The binder covers a mostly helical patch on a hemerythrin domain-containing protein from Alphaproteobacteria. The patch combines a run of charged and small polar side chains with a few hydrophobic ones near the target's N-terminus.

Target sequence: MLGIAEGILQDLHNDHSEVDSLMDRITGSGDGTEREALFEEMKTKLLAHAHAEQEVLYRPLEASRSEASRSFAHEGTNEHQILEKQLQKLSTEGDKTSEQWAAELKVLRELVEHHVKEEESTGFGCARHDFGKDELEAMAQRFQTRKAQLMTRVAA

The starting design is a minibinder of 82 residues: QLYFAPGEFTPAELAILEEAEELAEQLEDPEDQRYFIQSVVNDIKLFREDVEDPEEDPEYLAAMRELARELAAYWAELDARR

Folding the sequences together gives this model.
């Protein structure tokens, strides 16, 4: 039997842990310049992650013979759109030390946590069922390549 | 307390879910308990589609038991970070 988080699934989990750590660091910082830098790092990583997983994982799941896989992927695609809108809102506001901004970050964090927990429970099960070990490893390579391309574009 | 419909599962599958419920009690966050149980339920529902008789397939049942225990360890690691 395959391990529960092989290939791309381990990469997704690692990315989720990194974003969570960045959100903790943003929340713990009182310095506006430091917050801006941490937020930009988190935004870049989260967008690249979401777009790469959409292309490499969710698109194949949307074509799955399994109704559970298709339903999961459709819901996750909608969640990506909501997350991106909230992220854009946070990005365009000038005072990242305000109470309003902190409340908006809390909403983003709740959206990300919900998405991550559904993905790491239902989504990983769908992927384990739909894809073999070699496929999950090949998807990991495509995910990392695509993510790197997207991070270069966003950082520029 | 955790939601699943017992009539949807064979007696052998229910035994696996009962073990999973015992393992879930070791998690501190109720939300992690729920997601762990959901993971086991979802995997059983997906993988039983690949077998003719889920009650009488020892490889399937052994695989689901192993998966439930691995999922318990995985969610325990996540739970400990909270």
């Amino acid at each position: 039997m395959l391990g529960i988080a092989e290939g791309i699934l381990q990469d997704l989990h690692n990315d989720h842990s990194e974003v969570d750590s960045l959100m903790d660091r943003i929340t713990g910082s009182g310095d506006g310049t430091e917050r801006e830098a941490l937020f930009e790092e988190m935004k870049t990583k989260l967008l690249a992650h979401a777009h790469a997983e959409q292309e490499v994982l969710y698109r194949p799941l949307e074509a799955s013979r399994s109704e559970a896989s298709r339903s999961f992927a459709h819901e996750g695609t909608n969640e990506h759109q909501i997350l991106e809108k909230q992220l854009q809102k946070l990005s365009t506001e000038g005072d990242k030390t305000s109470e309003q901004w902190a409340a908006e970050l809390k909403v983003l964090r709740e959206l990300v946590e919900h998405h991550v927990k559904e993905e790491e429970s239902t989504g990983f099960g769908c992927a384990r069922h739909d894809f073999g070990k070699d496929e999950l490893e090949a998807m990991a390579q495509r995910f990392q390549t695509r993510k790197a391309q997207l991070m270069t574009r966003v950082a520029a | 307390q955790l939601y699943f419909a017992p009539g949807e599962f064979t007696p052998a599958e229910l035994a696996i879910l009962e073990e999973a419920e015992e393992l879930a009690e070791q998690l501190e966050d109720p939300e992690d308990q729920r997601y762990f149980i959901q993971s086991v339920v979802n995997d059983i529902k997906l993988f039983r589609e690949d077998v003719e008789d889920p009650e009488e397939d020892p490889e399937y049942l052994a695989a689901m038991r192993e998966l439930a225990r691995e999922l318990a360890a995985y969610w325990a690691e996540l739970d400990a970070r909270r």

The binder's second helix follows the target from Lys117 to His129, while its third helix reaches the target's Ile4, His13 and Ser17. All structures and effects on binding here are computed, not measured. Each mutant is made from, and compared with, the running best, initially the starting design.

The first mutant combines Y74M and W75L and gives a large predicted loss. The binder's Tyr74 normally rests against the target's Ile4 and His13 and hydrogen-bonds to His13 and Glu120, while its Trp75 covers Ser121. The mutant cannot be placed reliably, so its contacts are unknown. Both replacements lack an aromatic ring, and methionine has no hydroxyl to take over those bonds.

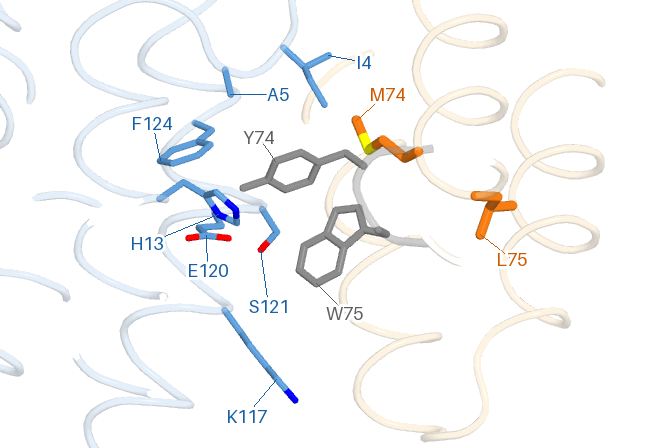
Y74M and W75L, overlaid on the earlier pose near the target's Ile4, His13, Glu120 and Ser121, with old side chains gray, new ones orange and target residues blue. These views use one predicted model apiece and draw its polar contacts as dashes; only those that persist from model to model count as bonds in the text.

F47M with W75L also brings a large predicted loss. The binder's Phe47 lies against the target's His129, and with both this ring and Trp75 replaced, no dependable pose emerges. The shared W75L makes Trp75 a suspect, but that swap is not tested alone.

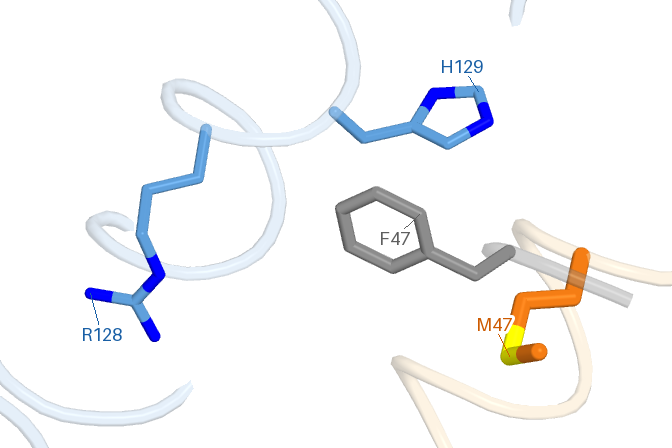
F47M beside the target's Arg128 and His129.

Pairing D43Q with L46Y leads to a large predicted loss, with the binding position uncertain. The binder's Asp43 forms a salt bridge with the target's Arg128, which neutral glutamine cannot do. Its Leu46 nestles against Cys126 and His129, with a backbone hydrogen bond to the latter, and tyrosine may be too bulky there.

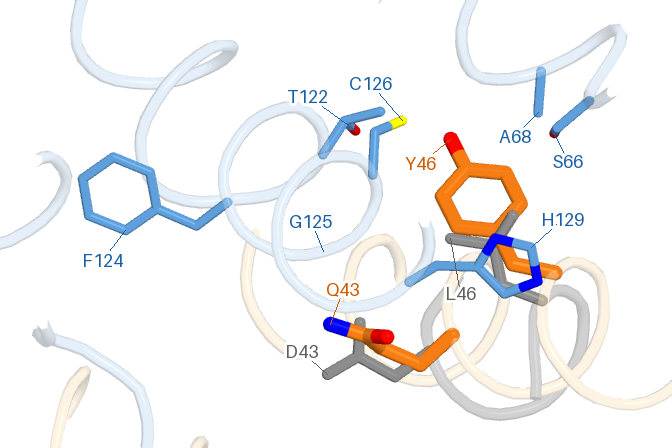
L46Y and D43Q near the target's Gly125, Cys126 and His129.

For E31D and R81T, the predicted loss is large. The binder's Glu31 lies along the target's Lys117 and pairs with its charge, and Arg81 hydrogen-bonds to the target's Ser17. Both replacements are shorter and may fall out of reach, though there is no trustworthy pose to confirm this.

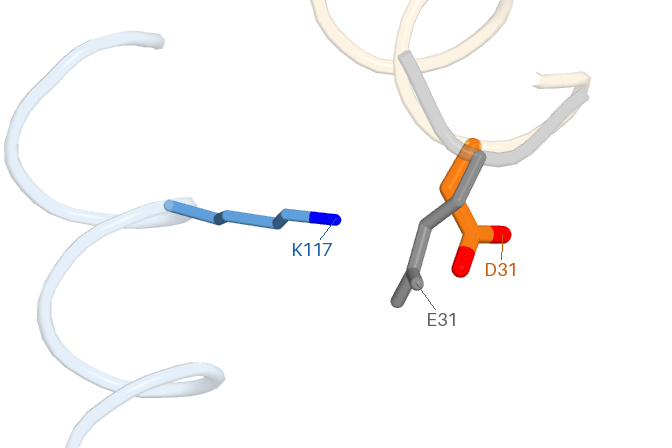
E31D next to the target's Lys117.

S39L and D50T together produce a large predicted loss and no convincing complex. The binder's small Ser39 sits against the target's Ser121, where leucine could crowd the helices apart. Threonine may also miss the hydrogen bond that the binder's Asp50 makes to His129.

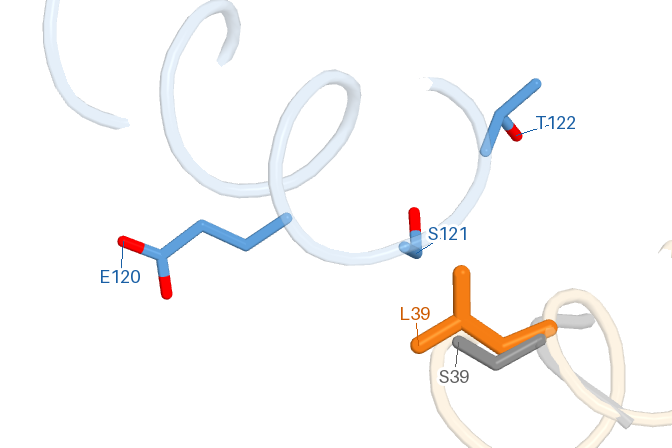
S39L, overlaid on the earlier pose, by the target's Glu120, Ser121 and Thr122.

With L46F and R81H comes a large predicted loss, again without a settled pose. A ring may fit poorly where the binder's Leu46 meets the target's Cys126 and His129, echoing L46Y. However, histidine may also forfeit Arg81's bond to the target's Ser17, so the blame cannot be assigned.

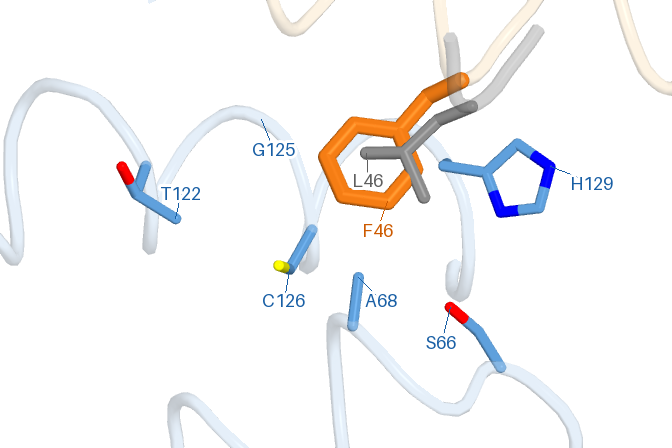
L46F among the target's Gly125, Cys126 and His129.

The E31A and Y35W mutant shows a large predicted loss, and its placement is unresolved. Alanine cannot keep the salt bridge to the target's Lys117. The binder's Tyr35 spans the target's Lys117, Glu118 and Ser121 and hydrogen-bonds to Glu118, an arrangement that the larger, hydroxyl-free tryptophan may not reproduce.

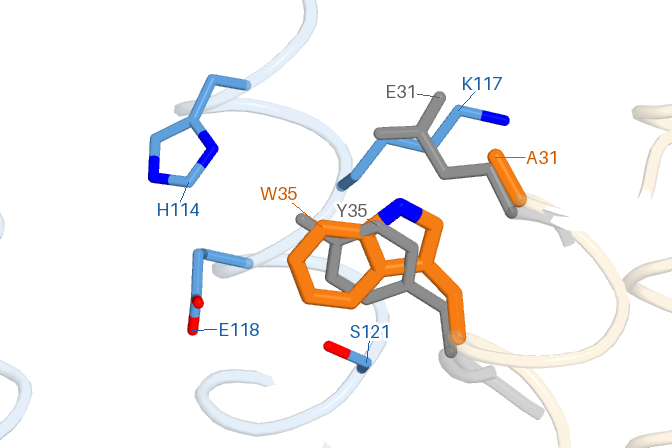
Y35W and E31A near the target's His114, Lys117, Glu118 and Ser121.

Combining Y35D and W75Q results in a large predicted loss. The binder gives up both rings that touch the target's Ser121, and aspartate would bring a negative charge toward Glu118. Lost packing and repulsion are both plausible, but the pose is too uncertain to tell.

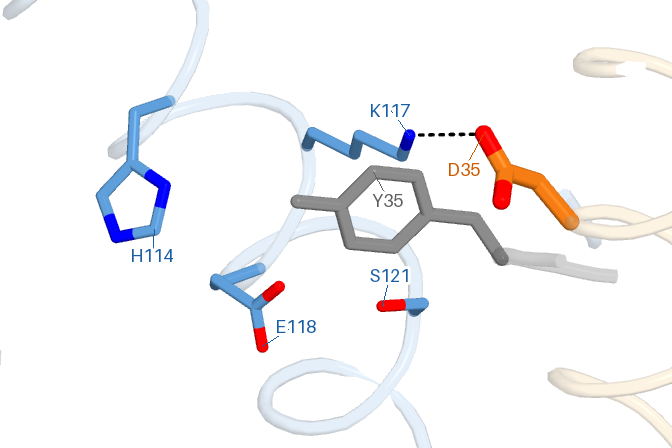
Y35D with the target's Lys117, Glu118 and Ser121.

A63I with R82A leaves predicted binding about the same. Binder position 63 makes no lasting target contact with either side chain. Alanine removes the positive charge that Arg82 holds near the target's Lys117, and the binder's Asp32 gains a salt bridge to that lysine. These changes look favorable but yield no clear benefit, so the starting design remains the running best.

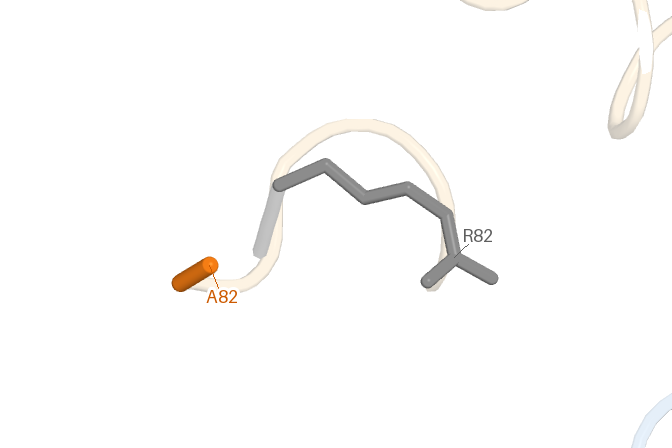
R82A, with the old binder overlaid on the new pose and no target residue near enough to draw.

Q38K and R82E give a predicted gain. The binder's Gln38 has no stable partner, whereas Lys38 forms a salt bridge with the target's Glu118. At binder position 82, glutamate turns a like-charge encounter with Lys117 into a salt bridge, and Asp32 again pairs with that lysine. Since the Asp32 bridge also appears with R82A, the bridges from the swapped residues are the likelier explanation, though their shares are unknown. Both swaps enter the running best.

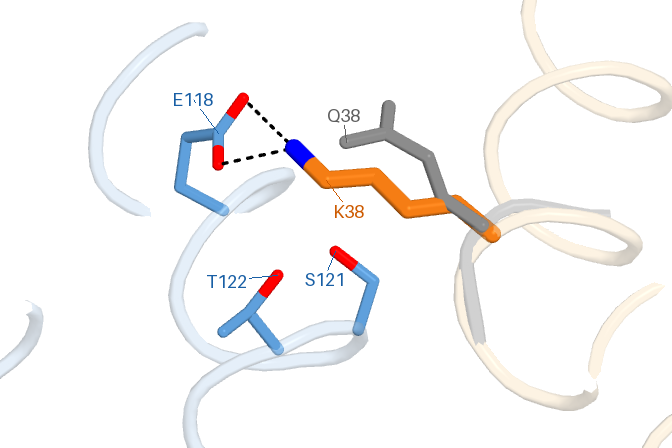
Q38K near the target's Glu118, Ser121 and Thr122.

On this new background, D43Q with L78S causes a predicted loss. The binder's Gln43 touches the target's Gly125 in place of the salt bridge to Arg128, and Ser78 gives up leucine's contact with His13. A neutral contact probably compensates poorly for a charge pair, although either swap could be responsible.

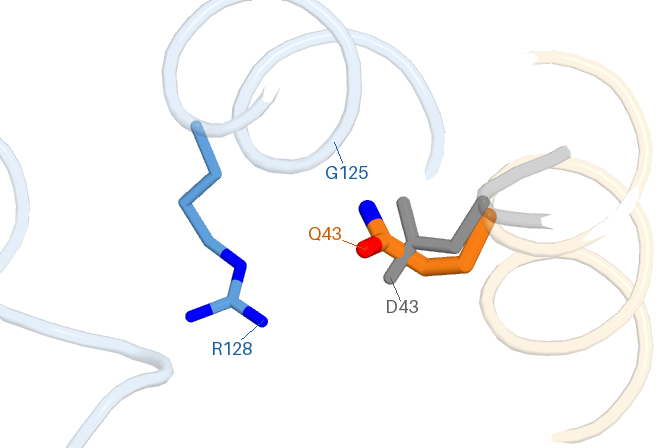
D43Q beside the target's Gly125 and Arg128.

A large predicted loss follows L46E and D50P, with no credible docked arrangement. Glutamate puts a charge where the binder's Leu46 fits against the target's Cys126 and His129. Proline removes the side chain that hydrogen-bonds to His129 and may distort the binder's helix.

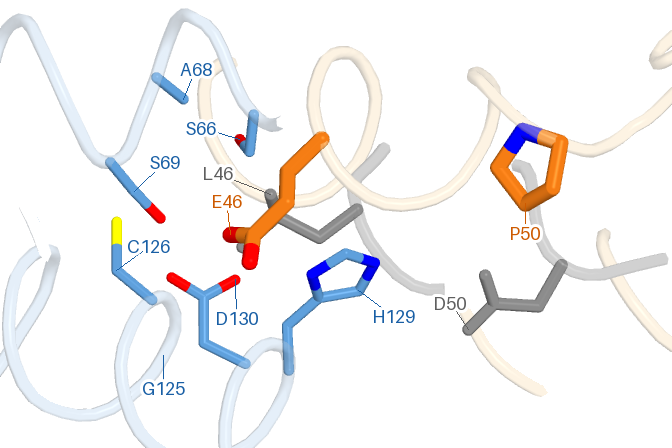
L46E and D50P near the target's Cys126, His129 and Asp130.

F47L plus E70L registers a predicted loss. In the running best, the binder's Phe47 lies against both Arg128 and His129 of the target, but Leu47 only grazes His129. The binder's Leu70 keeps glutamate's contact with Ile4 and adds Leu2. That looks like a sensible hydrophobic match, so the missing ring is the more likely cause.

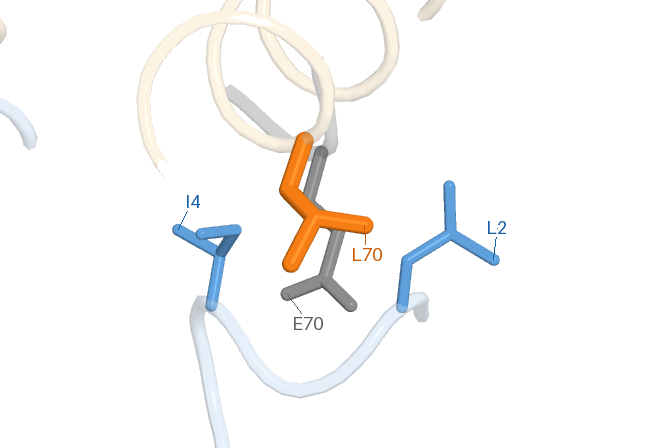
E70L next to the target's Leu2 and Ile4.

K38R and D43H incur a large predicted loss. The binder's Arg38 preserves the salt bridge to the target's Glu118, while His43 touches Gly125 and holds Arg128 by a hydrogen bond instead of a salt bridge. As with D43Q, losing the negative charge may matter, but the contacts do not fully explain so large a drop.

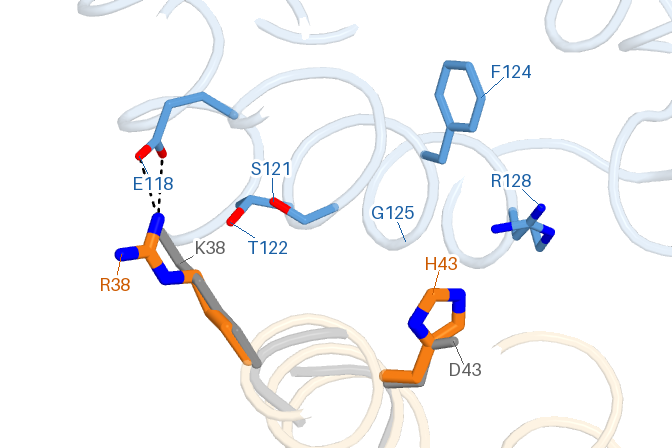
D43H and K38R along the target's Glu118, Gly125 and Arg128.

N42V with R48G yields a predicted gain. The binder's Asn42 hydrogen-bonds to the target's Thr122, whereas Val42 presses against Thr122 and Gly125. Threonine's methyl group and glycine's exposed backbone plausibly suit a compact nonpolar neighbor. Binder position 48 has no persistent target contact before or after, though an indirect effect is possible. Elsewhere, the binder's Asp50 adds close contact with His129, and Leu78 loses its contact with His13. Both swaps join the running best.

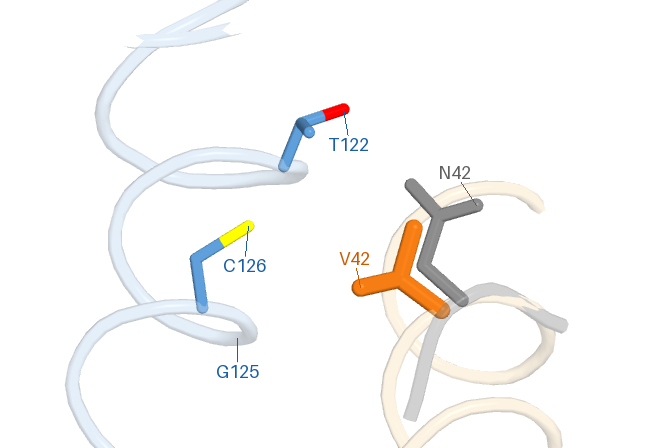
N42V by the target's Thr122, Gly125 and Cys126.

Q26E and A73V make no appreciable difference to predicted binding. Neither binder position engages the target consistently, with the old side chain or the new, and the running best stays as it is.

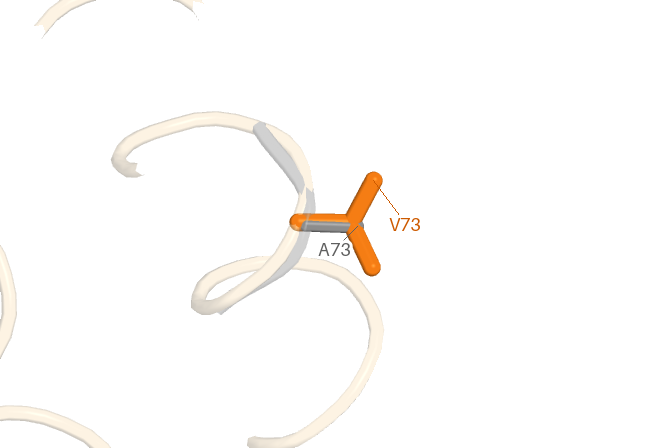
A73V, with no target residue close enough to be shown.

The best design overall carries Q38K, N42V, R48G and R82E. It has a confidently modelled interface and shows a large predicted gain over the start.

Final sequence: QLYFAPGEFTPAELAILEEAEELAEQLEDPEDQRYFIKSVVVDIKLFGEDVEDPEEDPEYLAAMRELARELAAYWAELDARE

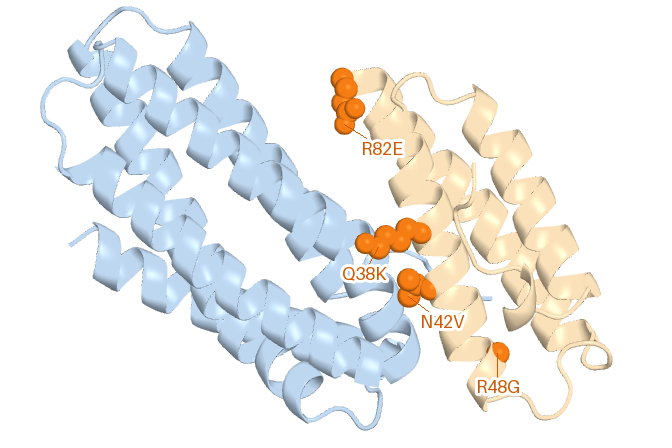
The whole final complex, with the target pale blue, the binder pale orange and the side chains that differ from the start as orange spheres.

The predictions favor a binder that answers this target's charges: acidic side chains at binder positions 31, 32 and 82 around the target's Lys117, lysine at 38 for Glu118, and aspartate at 43 for Arg128. Between these, they favor compact residues, with Ser39 against the target's Ser121, Val42 against Thr122 and Gly125, and Leu46 against Cys126 and His129.

Aromatic rings appear to carry much of the remaining interface. The binder's Tyr35 and Tyr74 combine packing with hydrogen bonds, to the target's Glu118 and to His13 and Glu120 respectively. Its Trp75 covers Ser121, and its Phe47 meets Arg128 and His129, with Asp50 also bonding to His129. The binder's Leu67 and Leu71 supply hydrophobic contact at the target's N-terminus, although neither is varied here.

Because the swaps come in pairs, the lesson for any single position is an inference. With that caution, the predictions argue against replacing the binder's interface rings, neutralizing Asp43, shortening Glu31, enlarging Ser39, or putting a ring or a charge in place of Leu46.